# Design review: a minibinder against a bacterial RNA methyltransferase

Target, a bacterial RNA methyltransferase or one domain of it: MAYDEGLSFRVEEILADTSAFIAKKMFGGIGYLFRGNMTCGVIQNALIVRLSQQDYQTALQKPNTRKFEMTGKEMRGWLLVDPDGTSDDNDLKNWINSALQFSATLPPK

Starting binder, a helical design of 89 residues: SIEEEFKKVFNDFIDNVKEKKELKKYFKKFKKILKKLKKEIEEEEDEEKKEEKEKELKKMMNLIAFVLIYKFGDDEDSLVEEFVKFFKQ

This is the structural model for those sequences.
């Protein structure tokens, strides 16, 4: 099983009000691009969100969050949120809105 | 080890690739590493170890795809598809 499709459905419902998103399936996950910039996604059973460096550092203090690491290297600004942190619809919306706020500051690709 | 080889090439890829014209040399390096892992999968007789190696191969492919999208986007020019085609050659 590559990723939690129930979670990705919930994310897509939240994003449905945003016309500029493109969904891209990946091996083992799905990513959502806003104006060509990857904004959030689902990897296995976790939500991944891209945040400002300041918001990222703050968010790591919250429960059910962890660093996203590739080959042991921290991908700063990319936060994983485990299922207990996304089970509530308002919590999920808040994470996605935070990622949208950051993504809106990036130049389009 | 295959993991150590992958980590070195991947970290260089993440840190240093800036232009699409540089991708082919990284794709060649990744292909060599992934083909070694694919051969180990084919030769593995223990079903649990084989499944573990298959999971590792998928993870490596997914990491490469993530960086391609993160660095370059992925619109009409699907770099992920280009890499997959290159790997299958």
């Amino acid at each position: 099983m590559a990723y939690d499709e129930g979670l990705s459905f919930r994310v897509e419902e939240i994003l449905a009000d945003t016309s500029a998103f493109i969904a891209k399936k990946m091996f083992g996950g799905i990513g959502y691009l806003f104006r060509g910039n990857m904004t959030c996604g689902v990897i296995q059973n976790a939500l991944i969100v891209r945040l400002s460096q300041q918001d990222y550092q703050t968010a790591l203090q919250k429960p059910n969050t962890r660093k996203f690491e590739m080959t042991g290297k921290e991908m700063r600004g990319w936060l994983l949120v485990d299922p207990d942190g996304t089970s509530d619809d308002n919590d999920l919306k808040n994470w996605i809105n935070s990622a949208l706020q950051f993504s809106a500051t990036l130049p389009p690709k | 080890s295959i993991e150590e080889e992958f980590k070195k090439v991947f970290n260089d890829f993440i840190d240093n690739v800036k232009e699409k014209k540089e991708l082919k040399k990284y794709f060649k390096k990744f292909k060599k590493i992934l083909k070694k892992l694919k051969k180990e999968i084919e030769e593995e007789e223990d079903e649990e170890k084989k499944e573990e190696k298959e999971k590792e191969l998928k993870k490596m492919m997914n990491l490469i795809a993530f960086v391609l999208i993160y660095k370059f986007g992925d619109d009409e020019d699907s770099l992920v598809e280009e890499f997959v085609k290159f790997f299958k050659q």

The target site combined strands and loops. The strands presented hydrophobic Leu33, Met38, Ile48, Phe68 and Trp78, along with charged Lys24. One loop carried Met26, Phe27 and Gly28, and another carried Met70, Thr71, Lys73 and Met75. Binder helix 3 lay across the site, while helix 1 met the Thr71 loop.

All structures and binding outcomes here were estimated by computation, and none was measured. Each trial was compared with the reference, the best design up to that point.

## Helix 4 and the face of helix 3

Trial 1 changed Glu82 to Met, at a helix 4 position with no steady target contact. The substitution was predicted to leave binding essentially unchanged. Methionine did not engage the target either, which probably explained the indifference, and the starting design remained the reference.

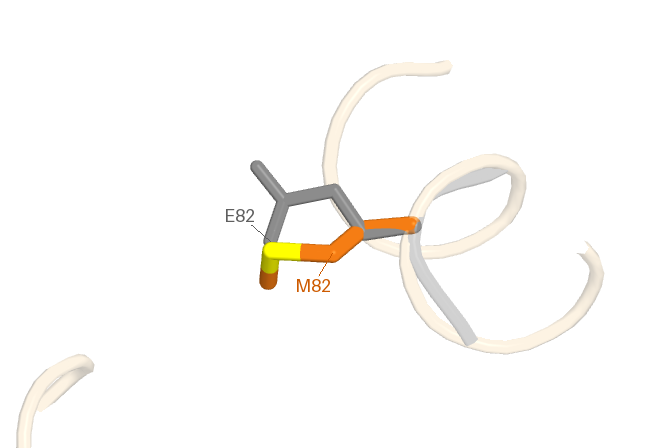
Glu82 to Met, with the old side chain gray and the new one orange; target residues, blue in other close-ups, were too distant to draw. Only one of the repeated predictions is pictured each time, with dashes for its possible hydrogen bonds; the text counts only contacts that most of the models share.

Trial 2 changed Lys58 to Met in helix 3, where the lysine lay against target Phe27. Modelled binding was preserved, and the substitution was not kept. Methionine met the same ring, and binder Phe66 gained contact with target Ile48. The lysine's hydrocarbon stem may already have supplied what methionine offered.

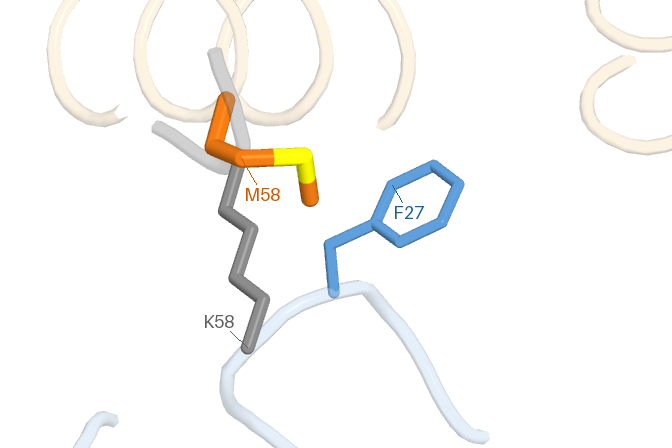
Lys58 to Met beside target Phe27.

Trial 3 changed Leu63 to Ile, at a helix 3 position touching target Met70. Predicted affinity stayed about where it was, as did the reference. Isoleucine kept that contact, as might be expected of a similar side chain. Binder Ile69 lost target Leu33, and binder Lys71 lost its backbone hydrogen bond to target Lys109, at no evident cost.

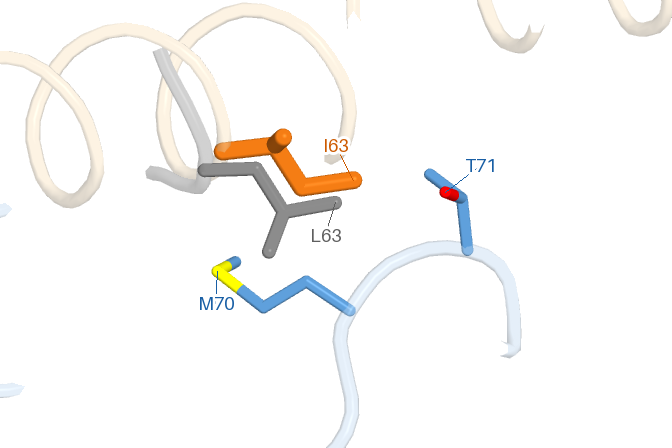
Leu63 to Ile with target Met70 and Thr71.

Trial 4 changed Phe66 to Leu. This helix 3 ring had sat among target Met26, Met38, Phe68, Met70 and Trp78. The substitution was predicted to weaken binding and was dropped. The binder could not be placed reliably, so its new contacts were unknown. Plausibly, leucine filled this sulfur-rich, aromatic pocket less well than a broad ring.

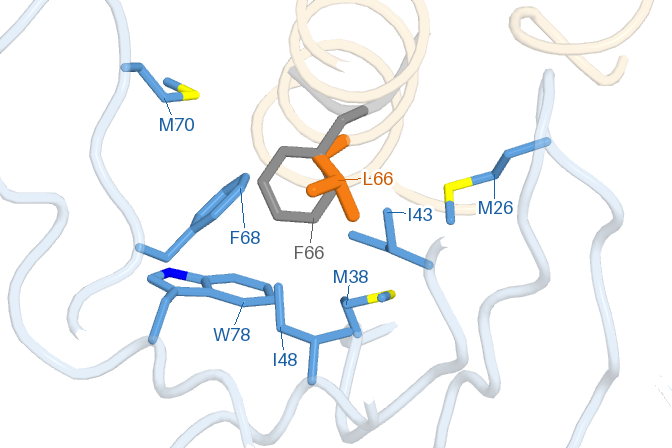
Phe66 to Leu amid target residues including Met26, Met38, Phe68, Met70 and Trp78.

Trial 5 combined Lys7 to Phe in helix 1 with Asn62 to Val in helix 3. Lys7 had touched target Thr71, and Asn62 target Phe27, each hydrogen bonding to its partner's backbone. Computed binding was impaired, and neither substitution was kept. No dependable bound arrangement emerged. Neither new side chain could form hydrogen bonds, a possible cause, but their effects could not be separated.

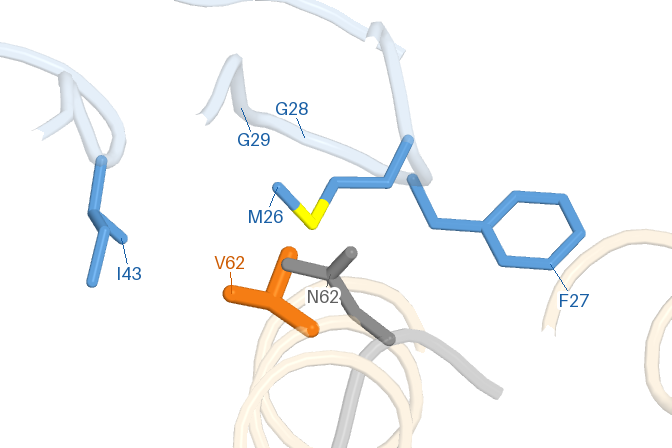
Asn62 to Val near target Met26, Phe27, Gly28, Gly29 and Ile43.

## Around target Met70

Trial 6 changed Phe10 to Val in helix 1, where the ring had covered target Met70 and Thr71. Expected affinity was about the same, and the reference stood. Valine retained only Thr71, and binder Ile69 lost target Leu33. The ring's contact with Met70 seemed dispensable while the neighboring side chains were intact.

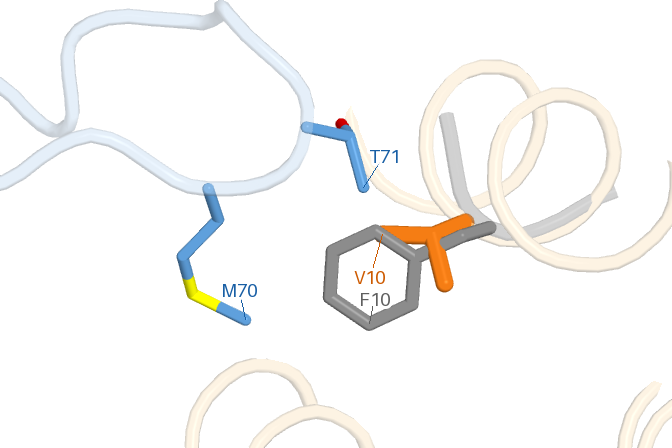
Phe10 to Val with target Met70 and Thr71.

Trial 7 changed Leu63 to Gln, replacing the leucine that rested on target Met70. The substitution strengthened predicted binding, and this design became the reference. Glutamine still touched Met70, while binder Phe66 reached target Ile48 and binder Val84 reached target Phe27. An unbranched side chain may have let the binder settle better than leucine or isoleucine did. The Ile48 contact alone was an unlikely explanation, having also appeared in trial 2.

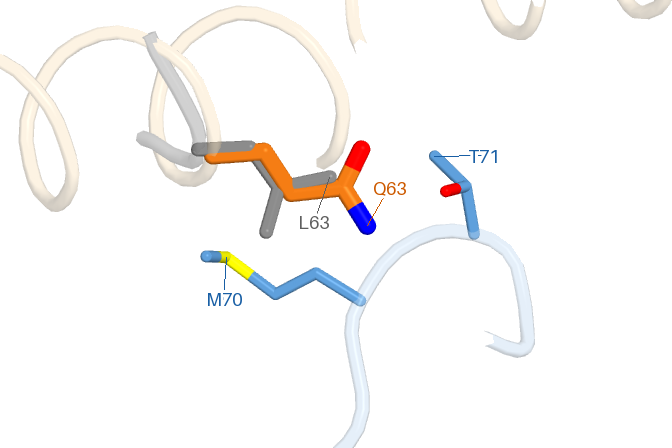
Leu63 to Gln with target Met70 and Thr71.

## The pocket and the Lys24 edge

Trial 8 paired Phe66 to Ile with Asp74 to Glu. Phe66 had filled the hydrophobic pocket, and Asp74, in the loop after helix 3, had formed a salt bridge with target Lys24. Modelled binding was preserved, and the pair was not carried forward. Ile66 touched only target Met70, while Glu74 kept the salt bridge and added a backbone-to-backbone hydrogen bond with target Gly36. Other contacts shifted, with gains at target Lys24 and Lys73 and losses at Phe27, Thr71 and Lys109. Gains at the edge may have offset the emptier pocket.

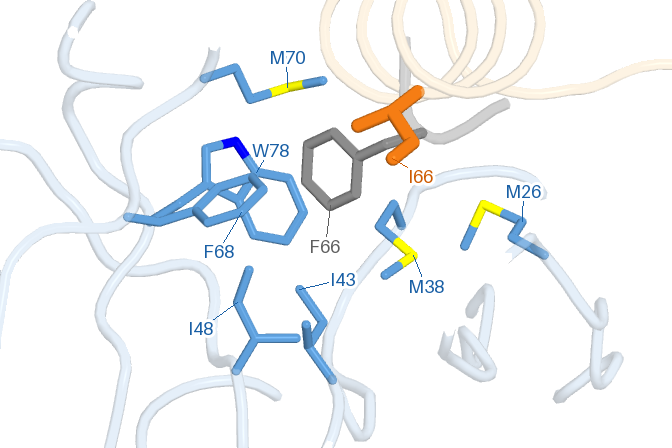
Phe66 to Ile amid target residues including Met26, Met38, Ile48, Met70 and Trp78.

Trial 9 combined Ile69 to Leu with Ser78 to Asn. Ile69 in helix 3 had touched target Met26, Leu33 and Met38, while loop residue Ser78 had no stable partner on the target. Predicted affinity improved, and both substitutions joined Gln63 in the reference. Leu69 lay against target Lys24 and Met26, Asn78 grazed Lys24, and binder Asn62 gained packing against target Gly28. A better fit along this edge was plausible, though neither substitution could be credited alone.

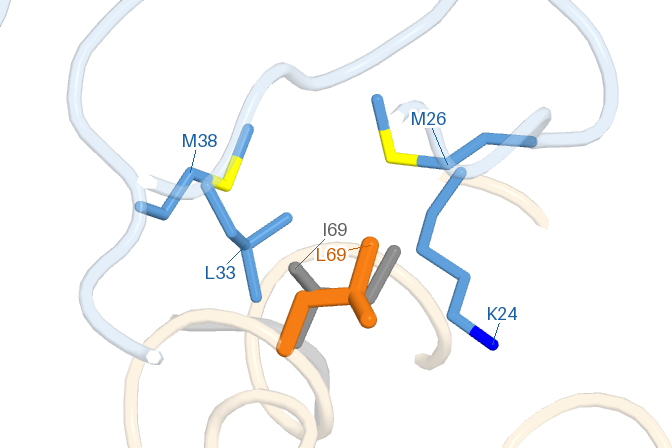
Ile69 to Leu with target Lys24, Met26, Leu33 and Met38.

## The Thr71 loop, Trp78 and outlying positions

Trial 10 changed Phe6 to Leu, at a helix 1 position resting on target Thr71. The substitution weakened computed binding and was discarded. Leucine made no lasting target contact, suggesting that it lacked the ring's reach. New contacts from binder Val67 to target Met70, and from binder Asp74 and Asn78 to target Lys24, did not compensate.

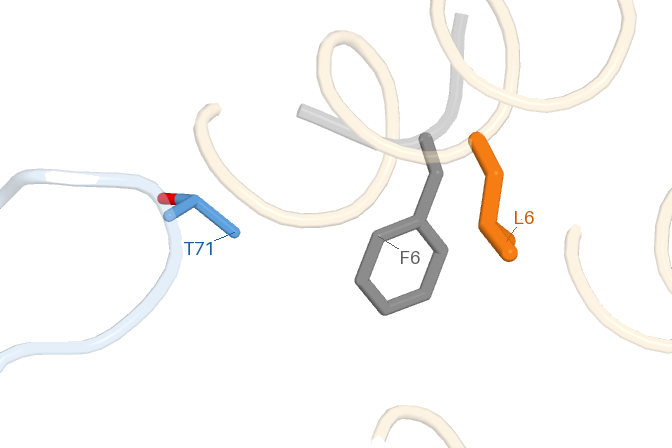
Phe6 to Leu beside target Thr71.

Trial 11 changed Ile14 to Phe in helix 1, where isoleucine had touched target Met75. Predicted binding was preserved, and the reference kept Ile14. The ring met the same methionine, and binder Gln63 gained a hydrogen bond to the backbone of target Thr71. Either hydrophobic side chain apparently covered Met75 adequately.

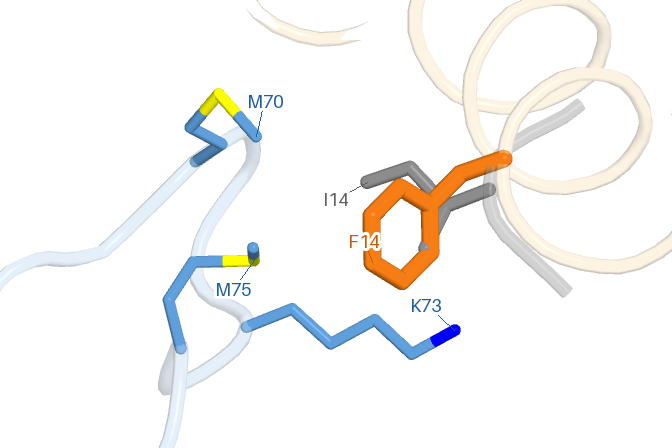
Ile14 to Phe with target Met70, Lys73 and Met75.

Trial 12 changed Tyr70 to Phe in helix 3. The tyrosine had contacted target Arg50, Met75 and Trp78, and its backbone had hydrogen bonded to target Lys109. Modelled affinity fell, so tyrosine stayed. Phenylalanine kept Trp78 and the backbone bond but lost Arg50 and Met75. The hydroxyl probably extended the ring toward this partly polar rim, although no hydrogen bond from it was seen.

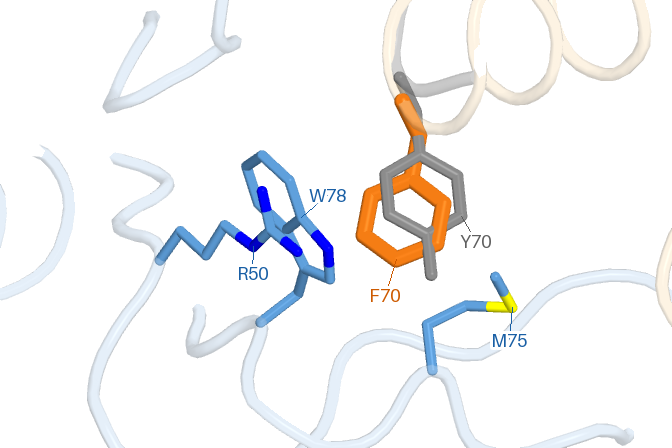
Tyr70 to Phe with target Arg50, Met75 and Trp78.

Trial 13 changed Phe6 to Ser, again replacing the ring on target Thr71. The substitution was predicted to weaken binding greatly and was rejected. Serine held no steady contact, and binder Asn62 lost its hydrogen bond to the backbone of target Phe27, although binder Val67 gained target Met70. A small polar residue may have removed support that leucine partly retained, with effects reaching helix 3.

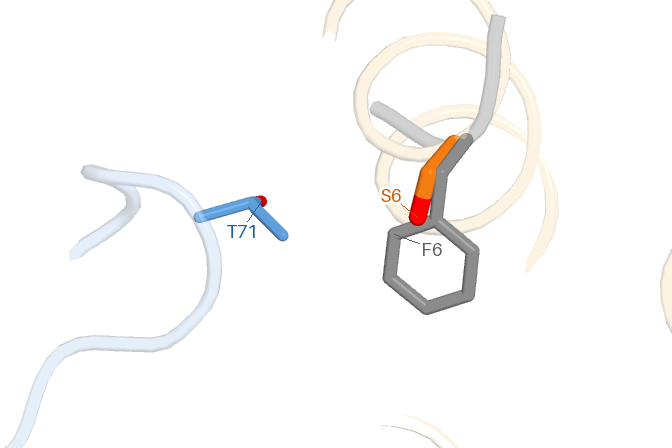
Phe6 to Ser beside target Thr71.

Trial 14 repeated Glu82 to Met on the current reference, where the glutamate still stood clear of the target. Computed binding was again preserved, and the substitution was not adopted. Methionine found no partner, consistent with a position outside the interface.

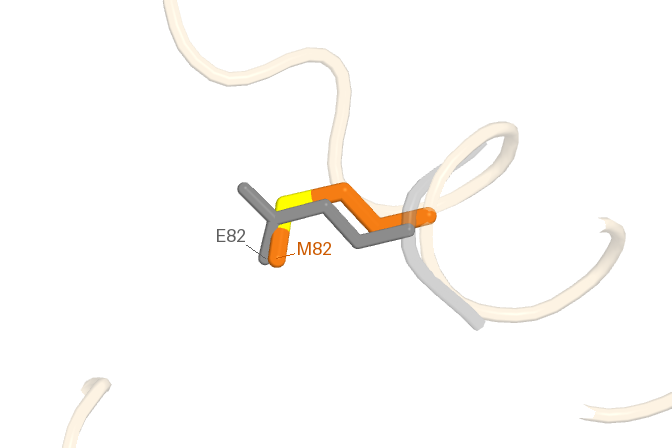
Glu82 to Met, with no target residue near enough to draw.

Trial 15 combined Phe10 to Val with Ile14 to Ala. Between them, these helix 1 residues had covered target Met70, Thr71 and Met75. Predicted affinity dropped sharply, and the reference stood. Val10 only brushed Thr71, Ala14 lost steady contact, and binder Phe66 lost target Met26. Valine had been tolerated on the starting design, so the cause was likely the alanine or the combined loss of bulk; alanine was never tried alone.

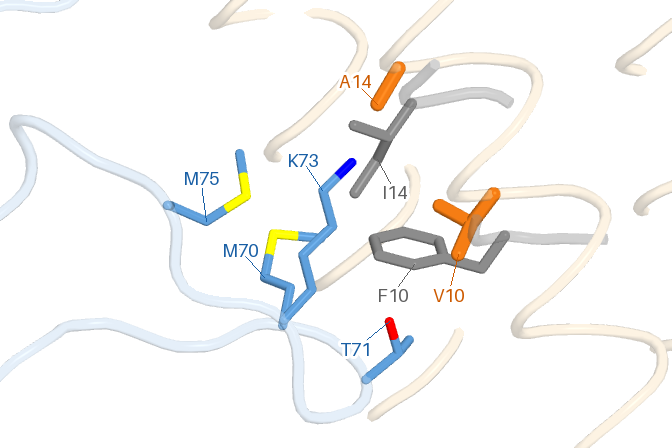
Phe10 to Val and Ile14 to Ala with target Met70, Thr71, Lys73 and Met75.

Trial 16 paired Phe6 to Tyr with Asn78 to Thr. Phe6 had rested on target Thr71, and Asn78 had just reached target Lys24. The pair weakened modelled binding and was set aside. Tyr6 made only glancing contact with Thr71, whereas Thr78 packed against Lys24. An added hydroxyl may have displaced the ring, in keeping with the sensitivity of position 6, but the threonine could not be ruled out.

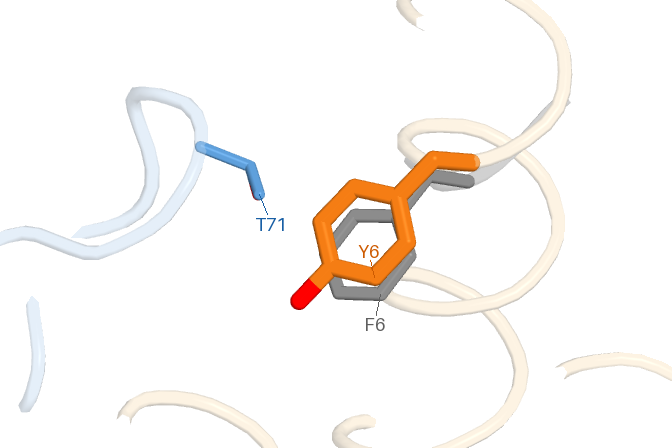
Phe6 to Tyr beside target Thr71.

## The pocket and the Phe27 loop

Trial 17 changed Phe66 to Met, replacing the ring that touched target Met26, Met38, Ile48, Phe68, Met70 and Trp78. Predicted binding was severely impaired, and phenylalanine stayed. Methionine reached only target Met26, Ile43 and Phe68. Binder Ala65 also lost target Phe27, and binder Leu69 lost target Lys24. A slim, flexible chain probably could not span the pocket as the ring had.

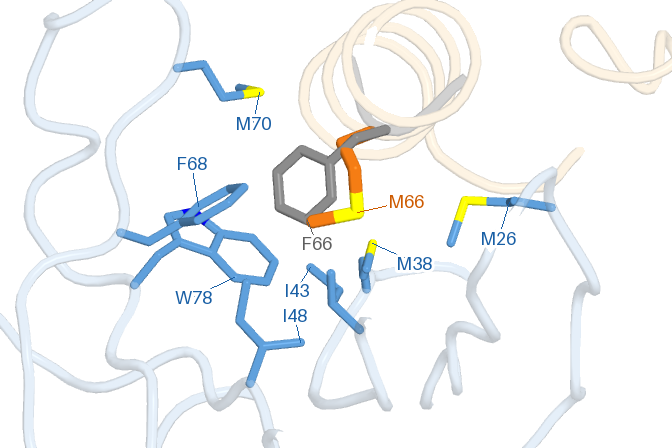
Phe66 to Met amid target residues including Met26, Ile43, Phe68, Met70 and Trp78.

Trial 18 combined Asn11 to Tyr with Phe66 to Ile. Asn11 in helix 1 had hydrogen bonded to target Thr71, and Phe66 had occupied the pocket. Expected affinity declined, and neither substitution was kept. Tyr11 bonded to the Thr71 backbone and lay against target Thr71 and Lys73. Ile66 again touched only target Met70, while binder Tyr70 picked up target Met38, Ile48 and Phe68. Binder Phe6, Met61 and Asn62 lost interactions. The missing ring may have been less well compensated than in trial 8, but both the accompanying substitution and the reference differed.

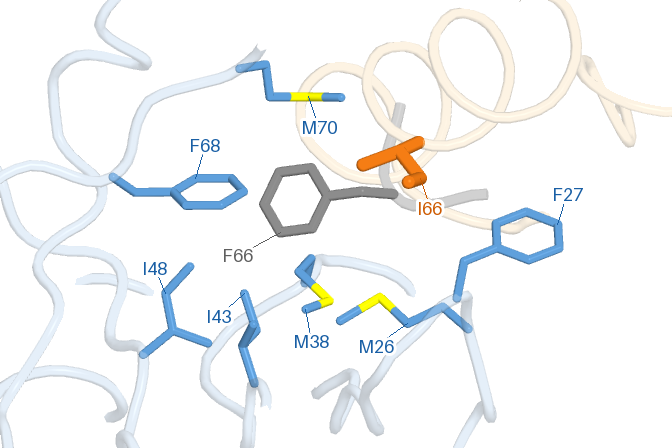
Phe66 to Ile amid target residues including Met26, Phe27, Met38, Phe68 and Met70.

Trial 19 changed Val84 to Ala in helix 4, where valine had touched target Phe27. The substitution was predicted to strengthen binding greatly, and the design became the reference. Alanine kept the contact, and binder Phe83 now met Phe27 too. The smaller side chain may have let helix 4 close around the ring, though this modest change in contacts did not fully explain so large a gain.

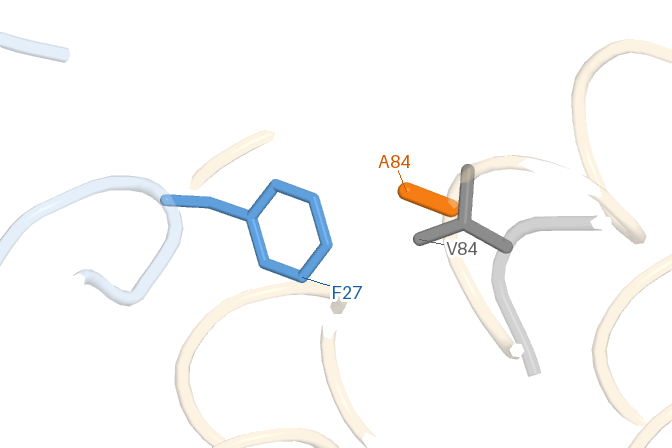
Val84 to Ala beside target Phe27.

## The interface as a whole

The best design came from trial 19 and carried Leu63 to Gln, Ile69 to Leu, Ser78 to Asn and Val84 to Ala. It was predicted to bind far better than the starting design, and its interface was modelled with confidence.

Final binder: SIEEEFKKVFNDFIDNVKEKKELKKYFKKFKKILKKLKKEIEEEEDEEKKEEKEKELKKMMNQIAFVLLYKFGDDEDNLVEEFAKFFKQ

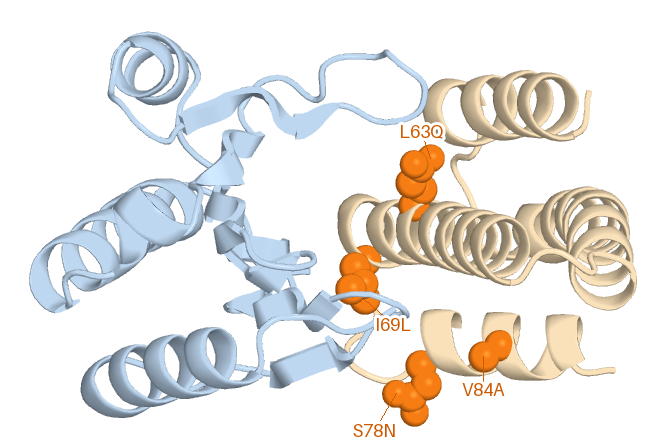
The final complex, with the target pale blue, the binder pale orange and side chains that differ from the start as orange spheres.

The predictions favored a binder with phenylalanine at 66 to span the target's pocket and tyrosine at 70 beside target Trp78. Against the target's Thr71 loop, they favored phenylalanine at 6, glutamine at 63 and hydrophobic bulk across 10 and 14. Around target Phe27, the preferred design had asparagine at 62 to bond with the backbone and a small alanine at 84, with binder Met61, Ala65, Val80 and Phe83 surrounding the ring. Leucine at 69 and asparagine at 78 were favored as a pair beside target Lys24, to which the asparagine hydrogen bonded in the final model. Methionine at 58 or 82 made little difference.

The predictions argued against replacing binder Phe6, removing the hydroxyl of Tyr70, shrinking 10 and 14 together, or making both 7 and 62 hydrophobic. They also disfavored giving up the ring at 66, which broke even only when isoleucine there was accompanied by Asp74 to Glu.